# Editing a minibinder against a Mycoplasmatota 5'-3' exonuclease

The target was a 5'-3' exonuclease from Mycoplasmatota: MNNKPLHLLIDGNFLMFQSFYATYYGNPNNIMRNSKGVPTNGINLFLHQLIKLLEWYHPDYLYIAFDSKEKSFRHELYQDYKAGRAKAPNDLFIQFDLIKQILSKLGIVHQEVPGFEADDLIAAYCKNVAPNEEKIIFSRDKDLHQLINENISIVQKDSDGDYSLLSLNNYFTYYGFMPRQVVDYKALAGDNSDNLPGVKGIGDKTAIKILCKYGDVKKLYECEEMWSENLNKSVIEKLKAGKNEAMFCLQMAKLNPDVIDFDSDKERYVIALDLENSLDILEELELRSVINKLKLIW

The starting minibinder was: MDYTVYEFKLLDEKVKAFVFEYANYIVVEIQIKGKIVAVAVYSSKRKKFIFIGEFDIEDKKLREELAKNFEKIAKEIVEKVLKER

Predicted complex (target, then binder):
Amino acid sequence: MNNKPLHLLIDGNFLMFQSFYATYYGNPNNIMRNSKGVPTNGINLFLHQLIKLLEWYHPDYLYIAFDSKEKSFRHELYQDYKAGRAKAPNDLFIQFDLIKQILSKLGIVHQEVPGFEADDLIAAYCKNVAPNEEKIIFSRDKDLHQLINENISIVQKDSDGDYSLLSLNNYFTYYGFMPRQVVDYKALAGDNSDNLPGVKGIGDKTAIKILCKYGDVKKLYECEEMWSENLNKSVIEKLKAGKNEAMFCLQMAKLNPDVIDFDSDKERYVIALDLENSLDILEELELRSVINKLKLIW
Amino acid sequence: MDYTVYEFKLLDEKVKAFVFEYANYIVVEIQIKGKIVAVAVYSSKRKKFIFIGEFDIEDKKLREELAKNFEKIAKEIVEKVLKER
């Protein structure tokens, strides 16, 4: 684009789930596998989508955040799960280990930190690594919208596979509130995708009107004695009944960027793909189209 | 590992929601006539859905009705699972 530094931040769990299920057809035996039966459908599309993002945006820095590891990845438990049931979880979670190995061999920085999830790690990167340089985030986690500012945007993908940015200059047009109000909006209206109910009976339009008048949820509840001047009786009753839920949702929707000793040196995150180092695992997994694509952009 | 099946109707079509837990994830797979037509992945650590996807259904009305309702259905199912923990 121009010569300003650009950081690409990827929610690795989102990208893997998207890649796996976009190529999953409801029958585990129809997904892409190598000759040894190792599932590769998710990994294959993950890497193709990553390459497409690199070709589209030409970022200077790359960081892929993963959710913290789970002790309960017990392969043996899933052996008992096979009688007439879909095997998607096993085929999916095997690929999480493999994609991390591939990213390491390629020299791509990826991270998982106990006690933090991928969305928190992305927030930590935005806080600590060259905070005044431009960042674009690839995820559908709407909690990340709270990070949008003059330097931070969200990559959106349309049905044709083209990318655009959700940014400070267009957010209000799409949502009717500002990025700094994302957490407050969720505390009032809830979000079906986030399993946060909000205040019972308060919908999208009412939540936006409340935020227009009061700015945030904390200020709203500091002004309870003045509610009758701006809010009807039904809304007032719902807000009184839902105060504890709103305050809880407000706390739960806020990202935690305070990762101890997050590496703030942007030079760690420079994109320097090492195709040669990755060839053994890519060939073993028979990811031929990925290898060919990486050779073209080397 | 056991799974739970919820059965309901969408435009008079029999729908099965297969629910299983794996690690910190609750996965809801919607099946119609034996085919998986929608998937939602909830993360108990993030406390939110991190993926929601729908697949092709030839019946346009059924596809549109599922698209309209799936997030709500998945949310209600996950709430039941979390209550039983």

All structures and binding effects described here were predicted by computer, not measured in a laboratory.

## The acidic cluster and its surroundings

In round 1, the binder with V41->L/R46->K was predicted to be a far weaker hit than the starting design, the initial reference. Binder V41, on strand 4, had rested against target F17, while loop residue R46 had formed salt bridges with target D11, D67 and D141. The variant could not be placed reliably, so its contacts offered no explanation.

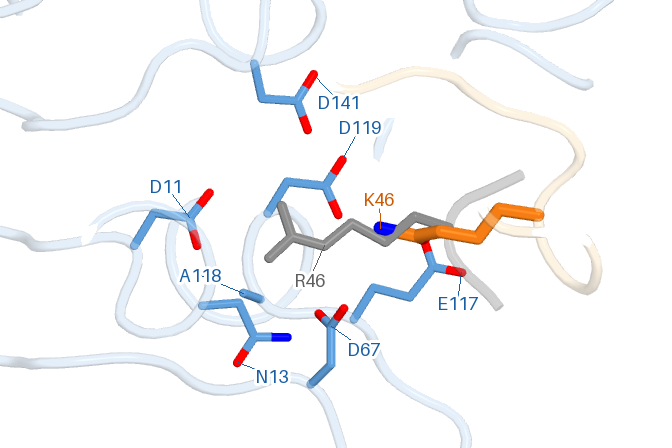
Binder R46->K is shown with target D11, D67 and D141, the old side chain in gray, the new in orange and target residues in blue. Only one of the repeated predictions is pictured each time, with dashes for its possible hydrogen bonds; the discussion ignores those that don't recur across predictions.

In round 2, the Y22->L/R46->K variant was modelled to bind less tightly than the reference. On binder strand 2, leucine kept the tyrosine's contact with target F93 but lost F73. Binder K46 paired with target D67 and D119, giving up D11 and D141. Either edit could have been responsible.

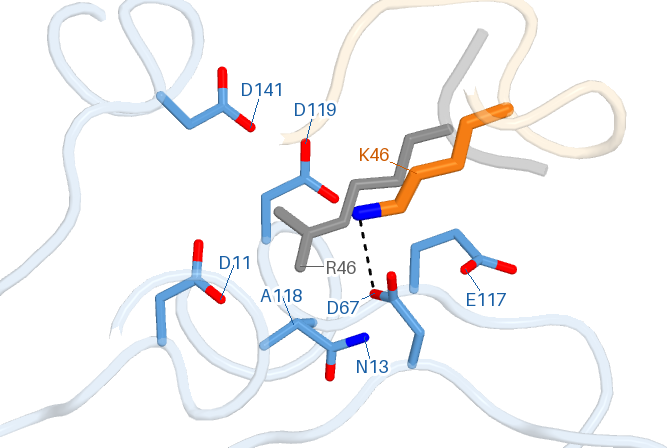
Binder R46->K is shown with target D11, D67, D119 and D141.

In round 3, M1->L was predicted to be binding-neutral and was not kept. The binder's first residue went from grazing target L77 and D80 to lying against P89, apparently too peripheral a contact to matter.

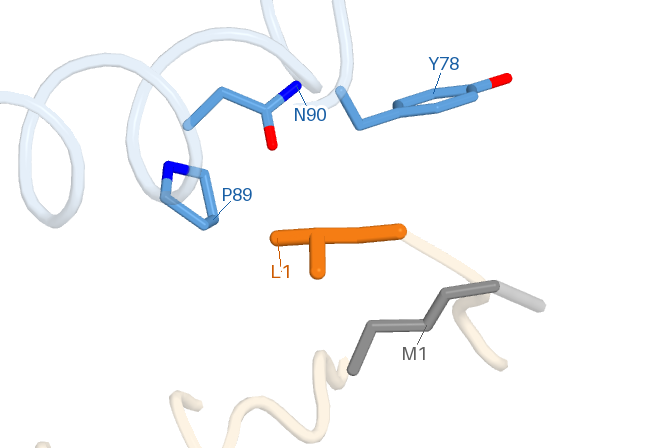
Binder M1->L is shown near target Y78, P89 and N90, with the old binder overlaid on the new pose.

In round 4, the binder with I36->T/R46->K was a far weaker predicted hit than the reference. Binder I36, on strand 4, had leaned on target Y24, a ring that the smaller, polar threonine might cover poorly. Without a dependable model of the complex, this remained conjecture.

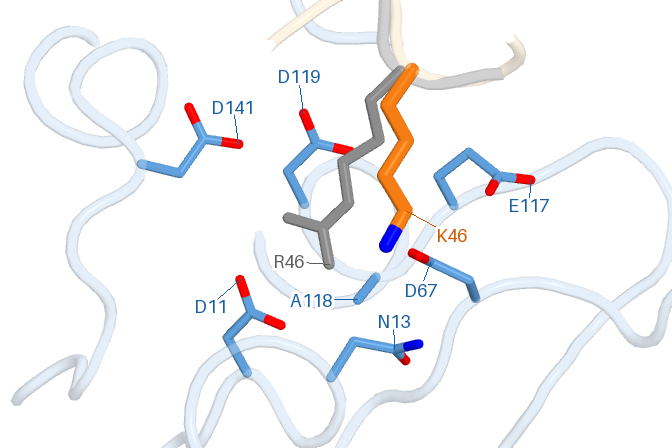
Binder R46->K is shown near target D11, D67 and D141, with the variant overlaid on the earlier pose.

In round 5, the variant with R46->K alone was computed to bind less tightly than the reference. Its placement was uncertain, but the round isolated a cost for lysine despite the conserved charge. Arginine's broad guanidinium group can engage several carboxylates at once, which probably suited the target's clustered aspartates better.

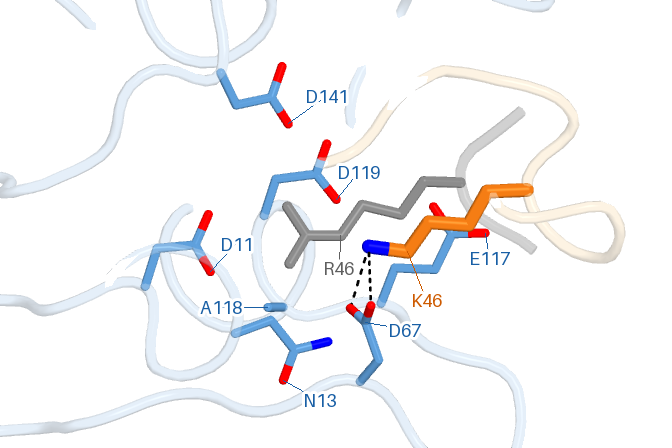
Binder R46->K is shown among target D11, D67, E117 and D141.

In round 6, K45->G was a predicted gain for binding, and the variant became the reference. This binder loop lysine had made a hydrogen bond to target S68 and a salt bridge to E70, whereas glycine only brushed target E117. Lost contacts could not explain the gain; perhaps glycine's backbone freedom eased the loop carrying R46.

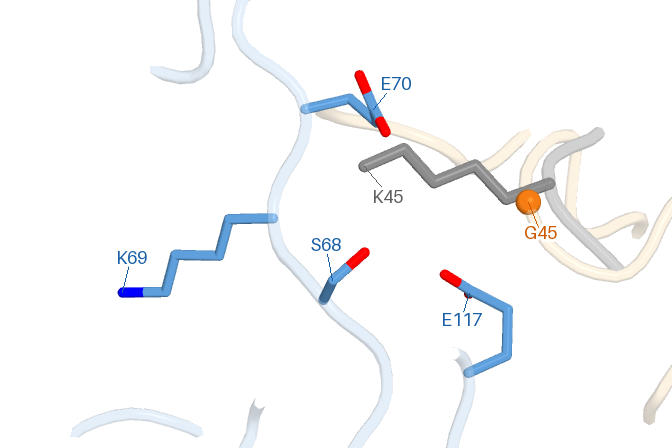
Binder K45->G is shown beside target S68, E70 and E117.

## The aromatic face and its rim

In round 7, the binder with V27->I/V41->I was predicted to be a stronger hit than the reference and replaced it. On binder strand 3, V27 had skimmed target Y21, while I27 settled against F93. Binder I41 kept target F17 and added Y21, to which binder E29 also gained a hydrogen bond. The larger side chains plausibly filled space beside these rings, though neither edit could be credited alone.

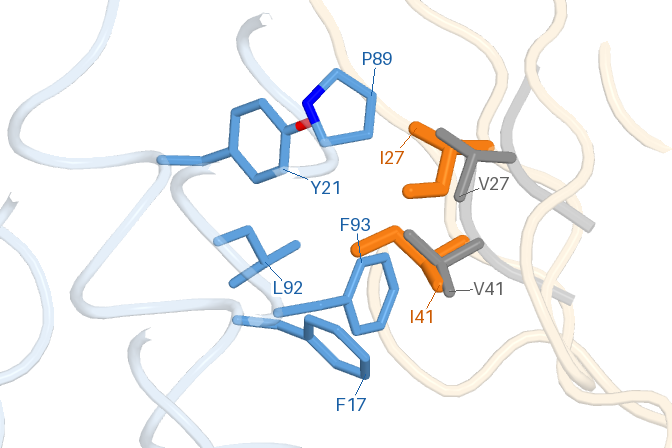
Binder V27->I/V41->I is shown with target F17, Y21 and F93.

In round 8, the K35->I variant was expected to bind less tightly than the reference. On binder strand 4, lysine had only grazed target Y25, and isoleucine found no lasting partner. Neighbouring binder I36 lost target G26, suggesting an indirect cost.

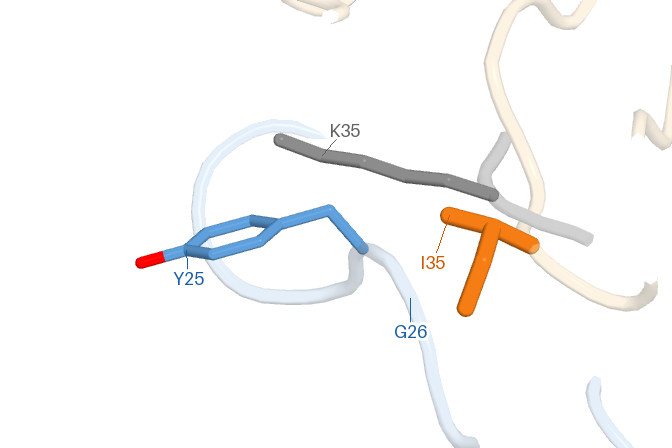
Binder K35->I is shown near target Y25 and G26.

In round 9, E29->A/E71->D was a computed loss for binding. Alanine on binder strand 3 removed the hydrogen bond and packing with target Y21. On binder helix 1, E71 had touched target N192 near the like-charged D191, and the shorter aspartate held no stable contact. The two effects could not be separated.

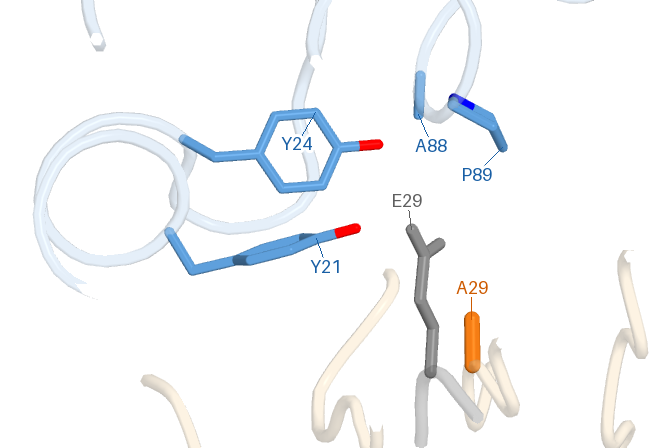
Binder E29->A is shown with target Y21, Y24 and P89.

In round 10, the binder with F51->V was a weaker predicted hit than the reference. From binder strand 5, phenylalanine had spanned target F14, F17, Q18 and Y21. Valine reached only F17, suggesting that this broad aromatic patch needed a large side chain.

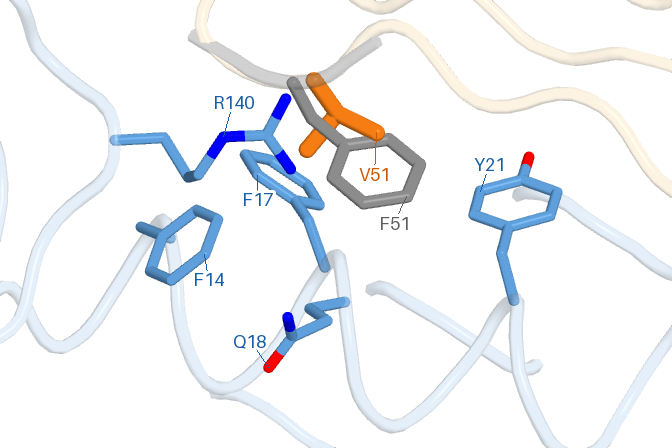
Binder F51->V is shown with target F14, F17, Q18 and Y21.

## The charged loop and nearby helix

In round 11, the I27->V/R46->K variant was modelled to bind far less tightly than the reference. Binder V27 still met target F93, while K46 bridged target D67 and D141 but missed D11. Binder K48 also lost its packing against target D143. As in round 2, lysine seemed unable to reproduce arginine's network, although the valine may have contributed.

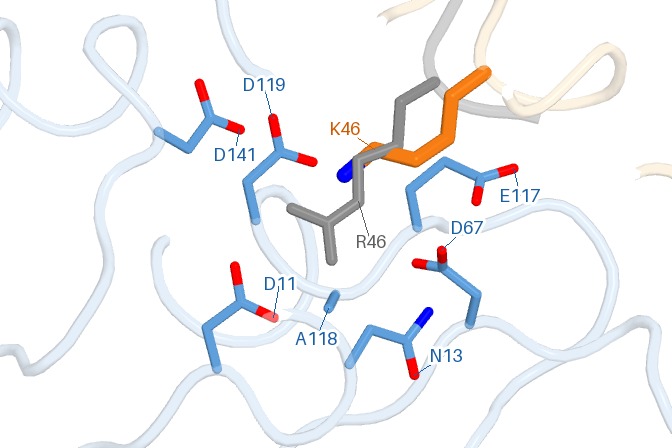
Binder R46->K is shown beside target D11, D67 and D141.

In round 12, G45->R was a large predicted loss for binding. Arginine gained a salt bridge to target E117, but packing was lost between binder K48 and target D143, and between binder F51 and target Q18. Both lysine and arginine thus trailed glycine here, suggesting that a long, positive side chain disturbed the fit more than its salt bridge repaid.

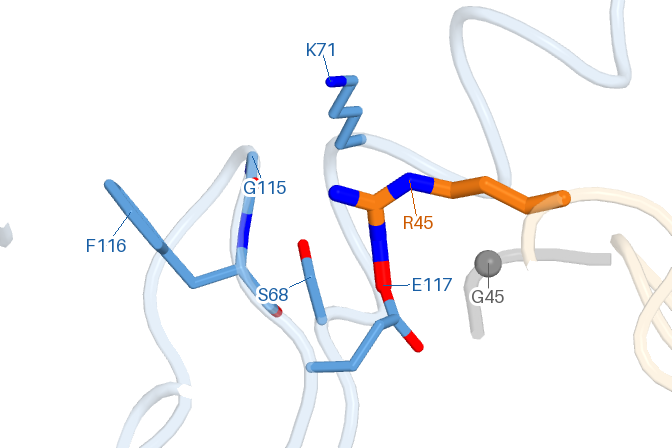
Binder G45->R is shown near target S68, K71 and E117.

In round 13, the binder with N24->Y/R46->Y was computed to be a far weaker hit than the reference. Binder loop position 24 traded target K71 for K69 and E70, and both tyrosines hydrogen-bonded to the target backbone. However, the salt bridges of binder R46 vanished and the binder shifted. A neutral ring was probably a poor partner for the acidic cluster, though neither edit was tested alone.

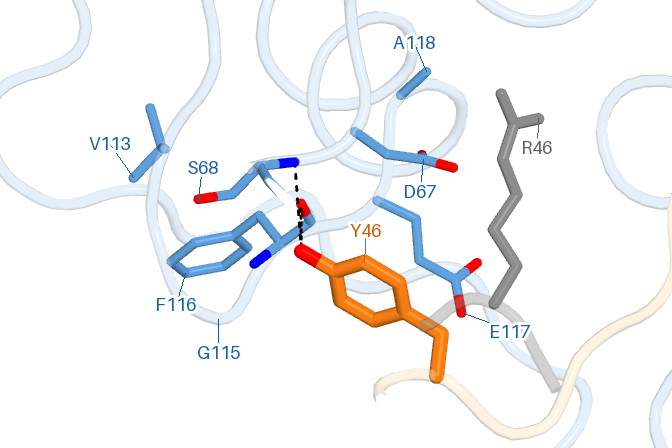
Binder R46->Y is shown with target D67, S68, F116 and E117.

In round 14, the I50->V/K75->E variant was predicted to bind far less tightly than the reference. On binder strand 5, valine lost target F17 and scarcely reached F14. On the binder helix, E75 kept target N192 and added a hydrogen bond to the S193 backbone, but brought negative charge toward D191 and D194. Poorer packing, repulsion or both may have been responsible.

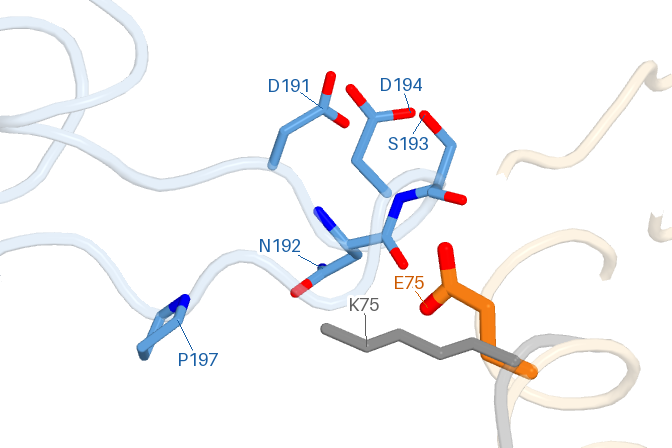
Binder K75->E is shown beside target D191, N192, S193 and D194.

In round 15, Y22->R/K48->Y was a large modelled loss for binding. Binder R22 kept target F73 and F93, lost L77 and formed a salt bridge with D80. In the binder loop, Y48 exchanged lysine's salt bridges with target D119, D141 and D143 for hydrogen bonds to the R140 and K142 backbone, and the binder moved. Lost charge pairing was a likely, but unisolated, cause.

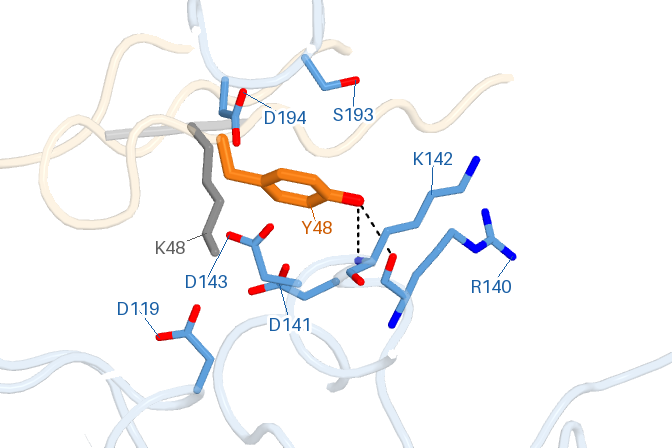
Binder K48->Y is shown with target D119, R140, D141, K142 and D143.

## The central strands

In round 16, the binder with V39->A was expected to be a weaker hit than the reference. Alanine on binder strand 4 still touched target Y21, but binder K48 and F51 lost packing against target D143 and Q18, respectively. Valine's bulk may have helped seat the sheet.

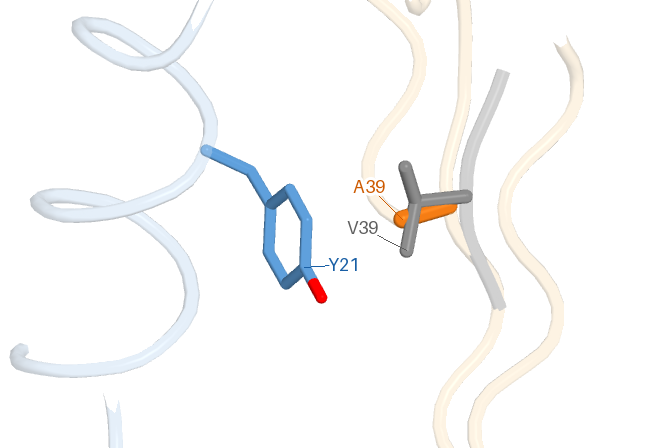
Binder V39->A is shown against target Y21.

In round 17, the Y25->D/I50->L variant was computed to bind far less tightly than the reference. Binder Y25, on strand 3, had hydrogen-bonded to target N13 and D67 while its ring lay against F17 and F93. Aspartate lost these contacts and placed a like charge near D67. Binder L50 kept target F17 and added F14, making the aspartate the likelier, though unproven, cause.

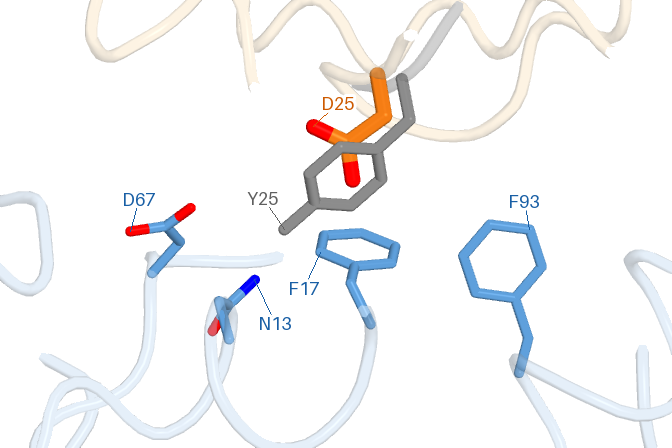
Binder Y25->D is shown with target N13, F17, D67 and F93.

## The whole interface

The best design came from round 7 and carried V27->I/V41->I/K45->G. It was predicted to bind far better than the starting design, with a confidently modelled interface.

Its sequence was: MDYTVYEFKLLDEKVKAFVFEYANYIIVEIQIKGKIVAVAIYSSGRKKFIFIGEFDIEDKKLREELAKNFEKIAKEIVEKVLKER

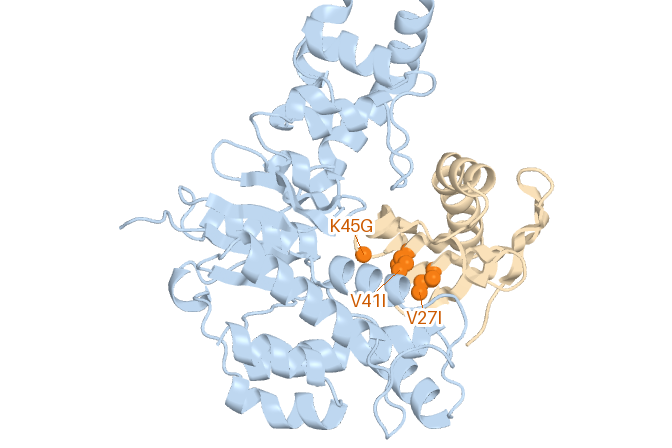
The final complex is shown with the target in pale blue, the binder in pale orange and the edits V27->I/V41->I/K45->G as orange spheres.

At the target's acidic cluster, the predictions favored arginine at binder position 46, glycine at 45 and, on the evidence of a paired edit, lysine at 48. Against target F17, Y21 and F93, they favored nonpolar bulk: binder F51, V39 and the I27 and I41 pair, probably with I50. Paired edits also supported keeping binder Y25, which combined ring packing with hydrogen bonding, and E29, which hydrogen-bonded to target Y21.

The predictions disfavored lysine at binder position 46, long positive side chains at 45, isoleucine at 35 and smaller residues facing the aromatic patch. Less certainly, they disfavored new acidic residues beside the target's aspartates. An added salt bridge or hydrogen bond did not compensate when established charge pairing or packing was lost.